Engineer: The target is D-alanine--poly(phosphoribitol) ligase subunit 2, from the FCB group: MKERILLVFKRTFELETVDESISQKNCDKWDSMNHLNLIVEFETEFEITIEPEEMGIMKDFKTIETIISRKL

The starting nanobody, numbered sequentially, is: QVQLQESGGGLVQAGGSLRLSCAASEHTDSTKIAGWFRQAPGKEREFVAAILAQWGLIYYADSVKGRFTISRDNAKRTQYLQMSSLKPEDTAVYYCAAYILVPRGGLLRNENYWGQGTQVTVSS

Here is the predicted structure of the unmutated complex.
């Protein structure tokens, strides 16, 4: 699962490398539009629905992993 | 291939209103996100508004809340930005954007599409 999450970050942000330290605070590519793109990409990748309440807190790798895990 | 074209920009006095339109060249029923951005001279492009199509959720930058309204008309393949109570600080090139699920080599992928921009100038 972690590898798939990292691949989504890479393709969505068009980054060569991404690790589990990625967060909205430390990633310049993580702007408002890319945040919404990222949510859509996770829904596509994992075939899940992300609720509006969850979108606002999905700002780092650990939180994203936790939310996705609960929906599988 | 989808192309986006903005219209409706121009010169307006402070306190005035403008309505921007963005037309898509094809039916885009698979649009996931419709949005507007702007770029003032010497600044980076900044978010203005977006609609997340799945939920119909609308997001605005704090600087435009209560003054701008984003909407879509799927039948016309058009998204709109209604701008009211305009300020000189709103002067920028406005870009429409869309994140659309499209076929790529036998797979479906989400792709970003941008218009060429329309100038909005707000005089004091």
């Amino acid at each position: 699962m972690k590898e798939r999450i990292l691949l989504v970050f890479k393709r969505t942000f068009e980054l060569e490398t991404v690790d589990e330290s990625i967060s909205q605070k430390n990633c310049d590519k993580w702007d408002s539009m890319n945040h919404l793109n990222l949510i859509v990409e996770f829904e596509t990748e994992f075939e899940i629905t992300i609720e509006p309440e969850e979108m606002g807190i999905m700002k780092d790798f650990k939180t994203i992993e936790t939310i996705i895990s609960r929906k599988l | 291939q989808v192309q986006l074209q903005e219209s409706g920009g121009g010169l307006v006095q402070a306190g005035g209103s403008l309505r921007l339109s963005c037309a898509a060249s094809e039916h885009t029923d698979s649009t996931k996100i419709a949005g507007w951005f702007r770029q003032a001279p010497g600044k980076e492009r900044e978010f203005v508004a977006a609609i997340l199509a799945q939920w119909g959720l609308i997001y605005y930058a704090d600087s435009v809340k209560g003054r701008f309204t984003i909407s879509r008309d799927n039948a016309k393949r058009t998204q709109y930005l209604q701008m009211s109570s305009l300020k000189p600080e709103d002067t920028a090139v406005y870009y429409c954007a869309a994140y659309i699920l499209v076929p790529r080599g036998g797979l479906l992928r989400n792709e970003n599409y941008w218009g060429q921009g329309t100038q909005v100038t707000v005089s004091s």

Analyst: All structures and outcomes here are computed predictions, and none has been confirmed by experiment.

Engineer: What happens with I33H in CDR1 and Y99Q in CDR3?

Analyst: The pair is expected to hurt. Binder I33 lay against target L36, N37 and V40, while binder Y99 hydrogen-bonded to target E41. The variant has no reliable placement, perhaps because polar replacements cover this helix poorly.

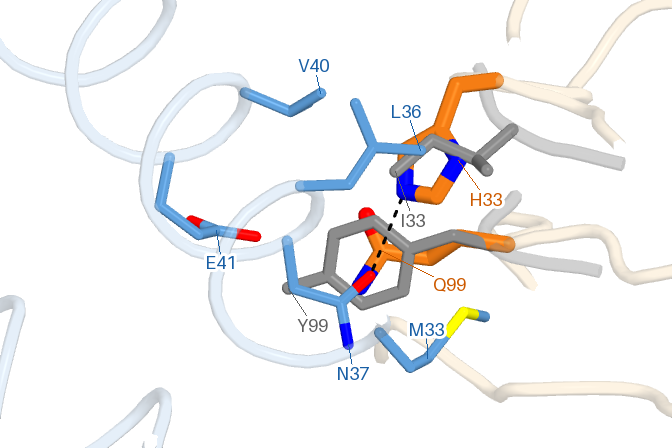
I33H and Y99Q near target L36, N37, V40 and E41, with old side chains gray, new ones orange and target residues blue. Here and below, any dashes link polar atoms that lie close in one sampled model; the text follows the consensus of the predictions, so the two can differ.

Engineer: And L52R in CDR2 with R109H in CDR3?

Analyst: Predicted binding is about level. Binder position 52 trades target M55 for V40 and a salt bridge with E43, while position 109 loses a marginal contact. Binder W55 and L57 give up contacts with target T49 and P52, which may offset the gains. The start remains the incumbent.

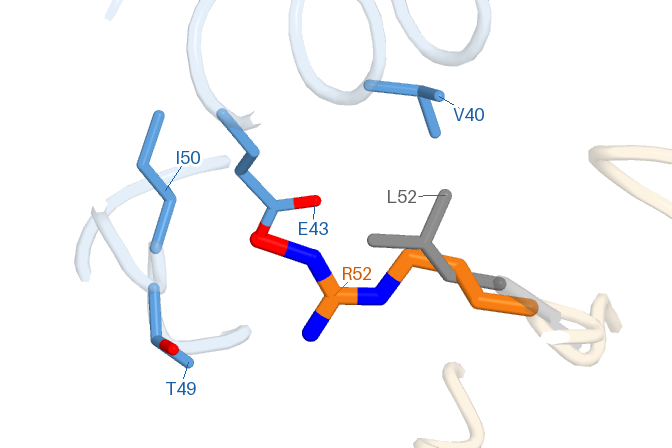
L52R near target V40 and E43, with the old binder laid onto the new pose.

Engineer: What about K32V in CDR1 and N110R in CDR3?

Analyst: That is a predicted loss. Binder K32 rested on target V40, and binder N110 hydrogen-bonded to target E41 and T44. The new arrangement is uncertain, but arginine may be too long to reproduce those bonds.

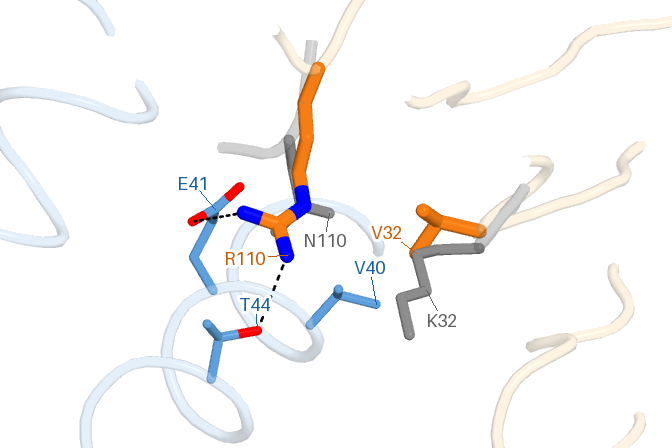
N110R and K32V near target V40, E41 and T44.

Engineer: How do S30N in CDR1 and Y99R fare?

Analyst: They are predicted to diminish binding. Binder S30 had no lasting contact, so suspicion falls on losing the Y99 ring from target N37, V40 and E41. Arginine could in principle pair with E41, but no dependable pose emerges.

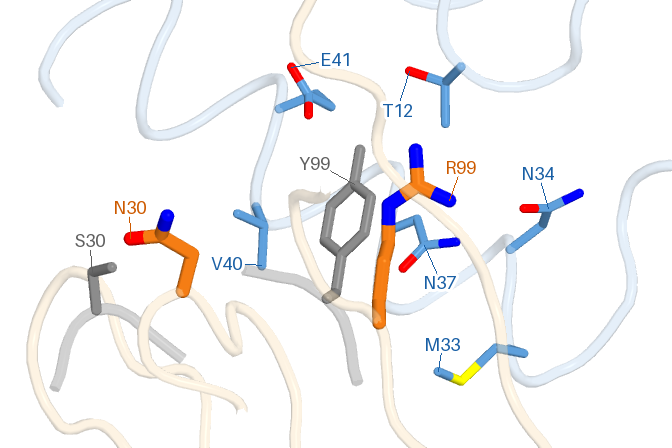
Y99R and S30N, with target residues including N37, V40 and E41.

Engineer: Suppose we combine L52F with N112L in CDR3.

Analyst: That variant is predicted to bind far worse. Binder L52 touched target M55, and binder N112 hydrogen-bonded to target N37. Leucine cannot make that bond and phenylalanine adds bulk, though the unresolved binding mode leaves the cause open.

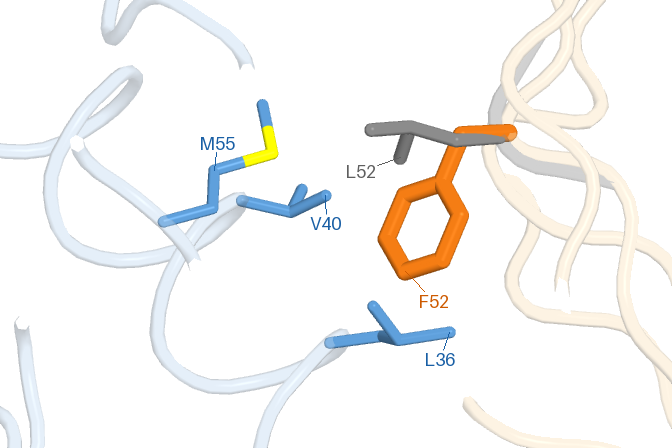
L52F near target L36, V40 and M55, laid onto the earlier pose.

Engineer: What of A50Q in CDR2 with Y99N?

Analyst: A large loss is predicted, with no trustworthy pose. Binder A50 only grazed target L36. Glutamine may crowd that spot, and asparagine at 99 may fall short of tyrosine's reach to target E41.

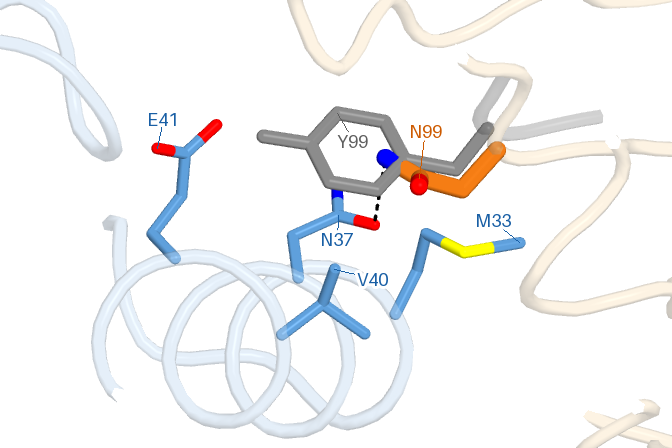
Y99N near target M33, N37, V40 and E41.

Engineer: And L52M with Y59W, both in CDR2?

Analyst: Essentially no change is predicted. Binder M52 keeps target M55 and adds L36 and I39, while binder W59 settles on L36, which tyrosine only brushed. Binder N112 loses its bond to target N37, possibly cancelling the extra hydrophobic contact. The incumbent stays.

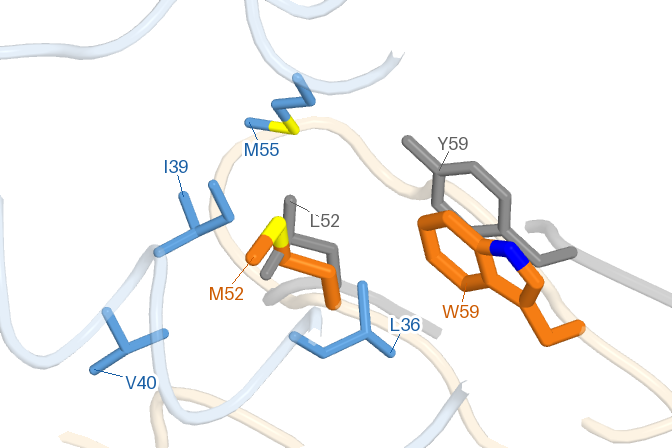
L52M and Y59W near target L36, I39, V40 and M55.

Engineer: What do I33D and R109T do?

Analyst: They are expected to hurt badly. Binder R109 scarcely reached target R11, whereas binder I33 covered target L36 and V40. No clear pose remains, and the cost of burying a charge against those nonpolar residues is the likelier explanation.

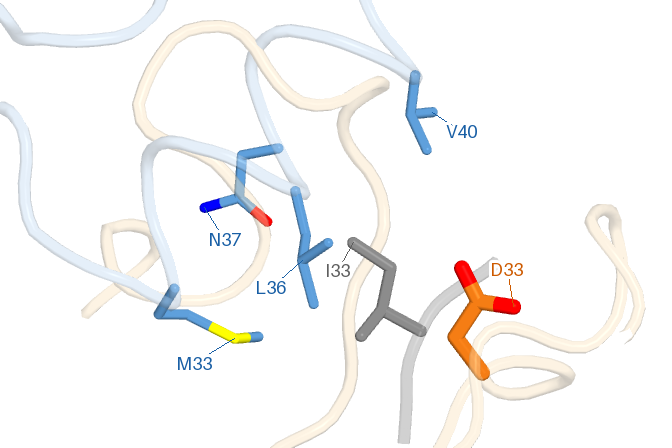
I33D near target L36, N37 and V40, laid onto the earlier pose.

Engineer: How about W55F and L57V in CDR2?

Analyst: These are predicted to boost binding. Binder W55 lay along target T49, E51 and P52 and hydrogen-bonded to the I50 backbone. Phenylalanine gives up that bond and sits against target E43, I48 and T49. Binder V57 retains target P52, and binder Y59 closes on target M55. Smaller side chains may let the loop seat better. Both edits enter the new incumbent.

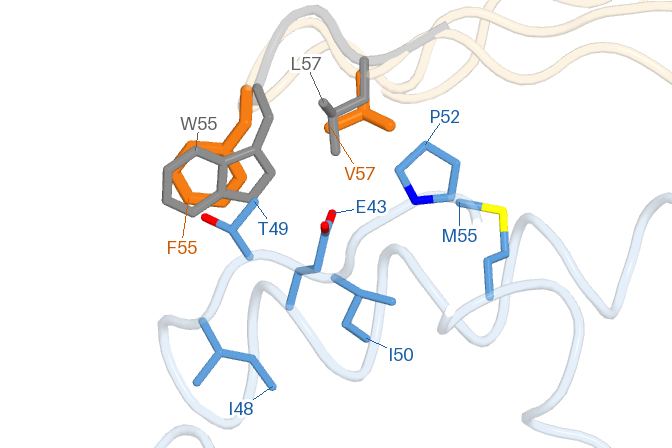
W55F and L57V near target E43, I48, T49 and P52, with the old binder laid onto the new pose.

Engineer: On that background, what about K32L with A97S in CDR3?

Analyst: Predicted binding is worse. Binder L32 still meets target V40, but position 97 loses its faint touch on target M33. Binder I33 also leaves M33, and binder Y99 leaves V40. Losing lysine's charge near an acidic helix might contribute.

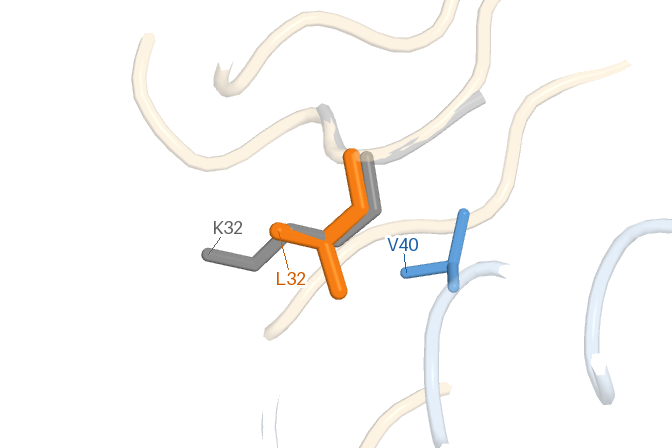
K32L beside target V40.

Engineer: And Y59M with N112L?

Analyst: The prediction is a steep loss. In the incumbent, binder Y59 lies on target P52 and M55, while binder N112 touches target M33 and bonds to N37. The variant finds no convincing placement. N112L again accompanies a large drop, though never alone.

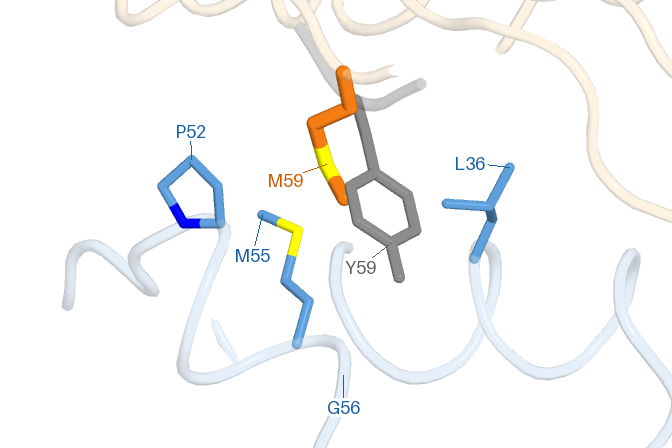
Y59M near target L36, P52 and M55.

Engineer: What about I58K in CDR2 with N112F?

Analyst: They are predicted to diminish binding sharply, leaving the pose undetermined. Binder I58 only skimmed target P52. Phenylalanine at 112, like leucine, cannot hydrogen-bond to target N37, which suggests this spot prefers a small polar residue.

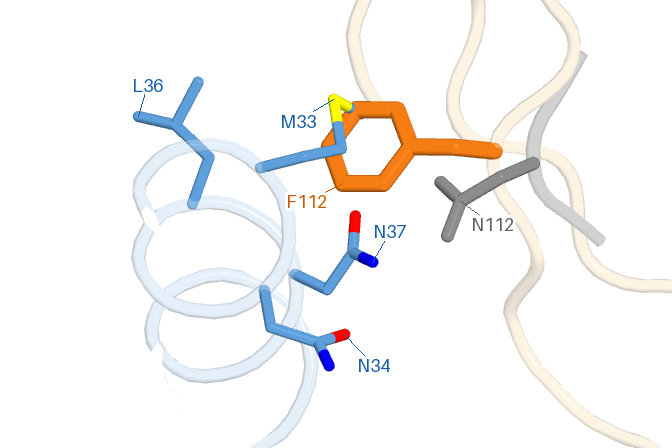
N112F near target M33 and N37, laid onto the earlier pose.

Engineer: How does L52H with Y99K come out?

Analyst: It is a predicted gain, and the pose shifts. Binder position 52 moves from target I39 and V40 to L36 and M55. Binder K99 keeps target N37 but drops tyrosine's contacts with V40 and E41. Binder A50 and framework residue F47 now meet target M33. The benefit may come from this reseating, so neither edit gets sole credit. The variant becomes the incumbent.

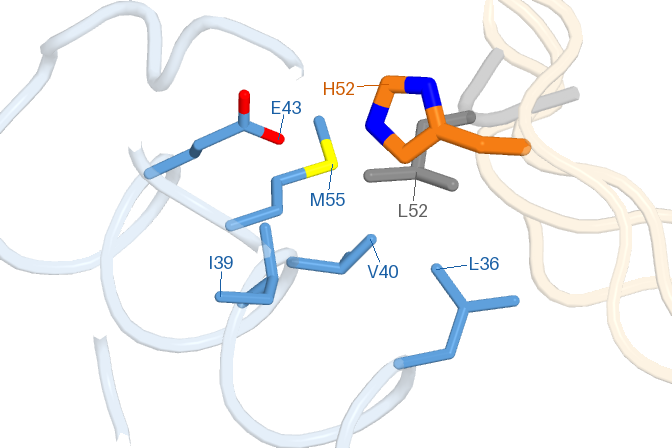
L52H near target L36, I39, V40 and M55.

Engineer: From there, what do Y59T and K99I do?

Analyst: The variant is predicted to bind much worse. Binder Y59 covered target S32, H35 and L36, but threonine reaches only P52. Binder I99 adds target M33 and L36, yet the pose moves and binder I33 loses both. Added hydrophobic contact at 99 apparently cannot make up for what is displaced.

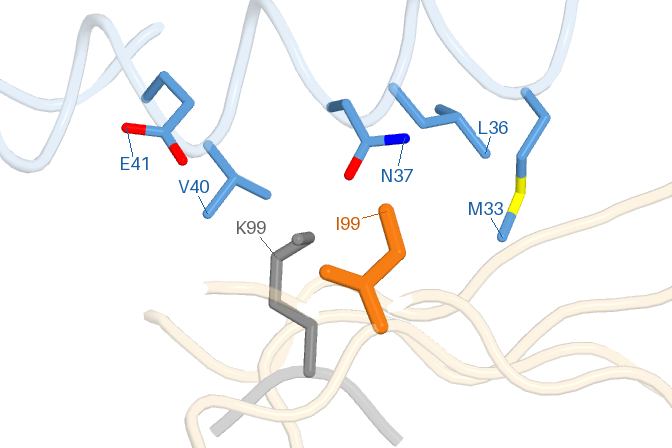
K99I near target M33, L36 and N37.

Engineer: And L101P with N110S, both in CDR3?

Analyst: They are expected to hurt considerably, and no credible pose forms. Binder L101 had little contact with target T44, but binder N110 hydrogen-bonded to both E41 and T44. Serine may be too short to bridge them, or proline may distort the loop.

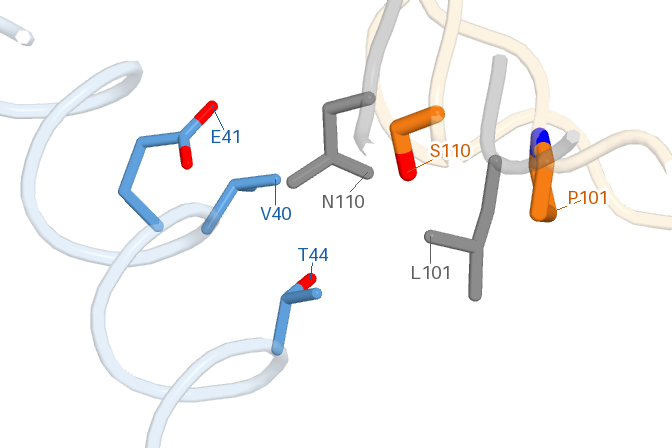
N110S and L101P near target V40, E41 and T44, laid onto the earlier pose.

Engineer: What about H52S with F55L?

Analyst: A loss is predicted, in a different pose. Binder H52 lay on target L36 and M55, and binder F55 spanned target T49, E51, P52 and M55. Serine now just grazes target V40, and leucine moves onto V40 too. Removing both rings probably loosens CDR2's hold on its patch.

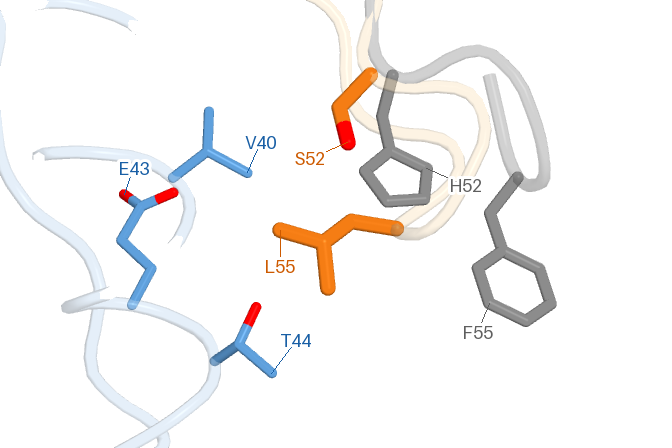
F55L and H52S near target V40, E43 and T44, with the old binder laid onto the new pose.

Engineer: And I51V in CDR2 with L108P in CDR3?

Analyst: These are expected to help, and both are kept. Before and after, binder position 51 only brushes target L36, and position 108 only brushes target T44. The contacts do not explain the gain, although proline could stiffen CDR3.

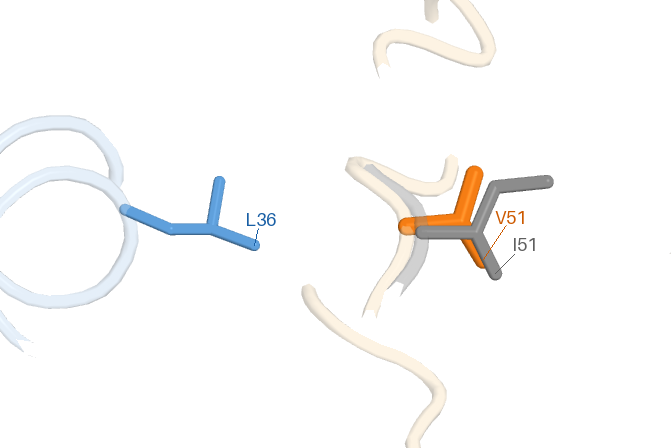
I51V beside target L36.

Engineer: Which design is best overall?

Analyst: That last variant, carrying I51V, L52H, W55F, L57V, Y99K and L108P. It is predicted to bind far better than the start, with a confidently modelled interface. Its sequence is: QVQLQESGGGLVQAGGSLRLSCAASEHTDSTKIAGWFRQAPGKEREFVAAVHAQFGVIYYADSVKGRFTISRDNAKRTQYLQMSSLKPEDTAVYYCAAKILVPRGGLPRNENYWGQGTQVTVSS

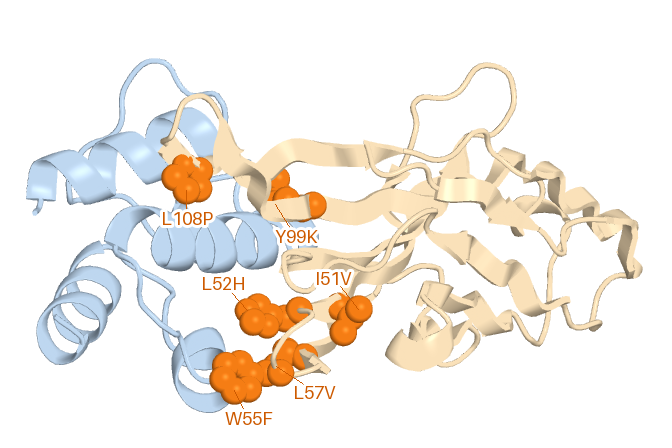
The final complex, with the target pale blue, the binder pale orange and side chains that differ from the start as orange spheres.

Engineer: So what does this target want from a binder?

Analyst: The predictions favor nonpolar cover for target M33, L36 and V40, centered on binder I33, with F37, F47 and A50 gathered around M33. They favor compact phenylalanine and valine at binder 55 and 57, along the target's T49 to M55 stretch, and an aromatic at 59 against target L36.

The acidic residues appear to suit polar partners. In the final model, binder K32 forms a salt bridge with target E43, binder H52 hydrogen-bonds to E43, and binder N110 bonds to target E41 and T44. Binder 99 accepts tyrosine, or lysine alongside H52.

The predictions argue against histidine or aspartate at binder 33, replacing N110, hydrophobic residues at 112, and shrinking 52 and 55 to serine and leucine together. Every edit came paired with another, so these single-position preferences remain inferences.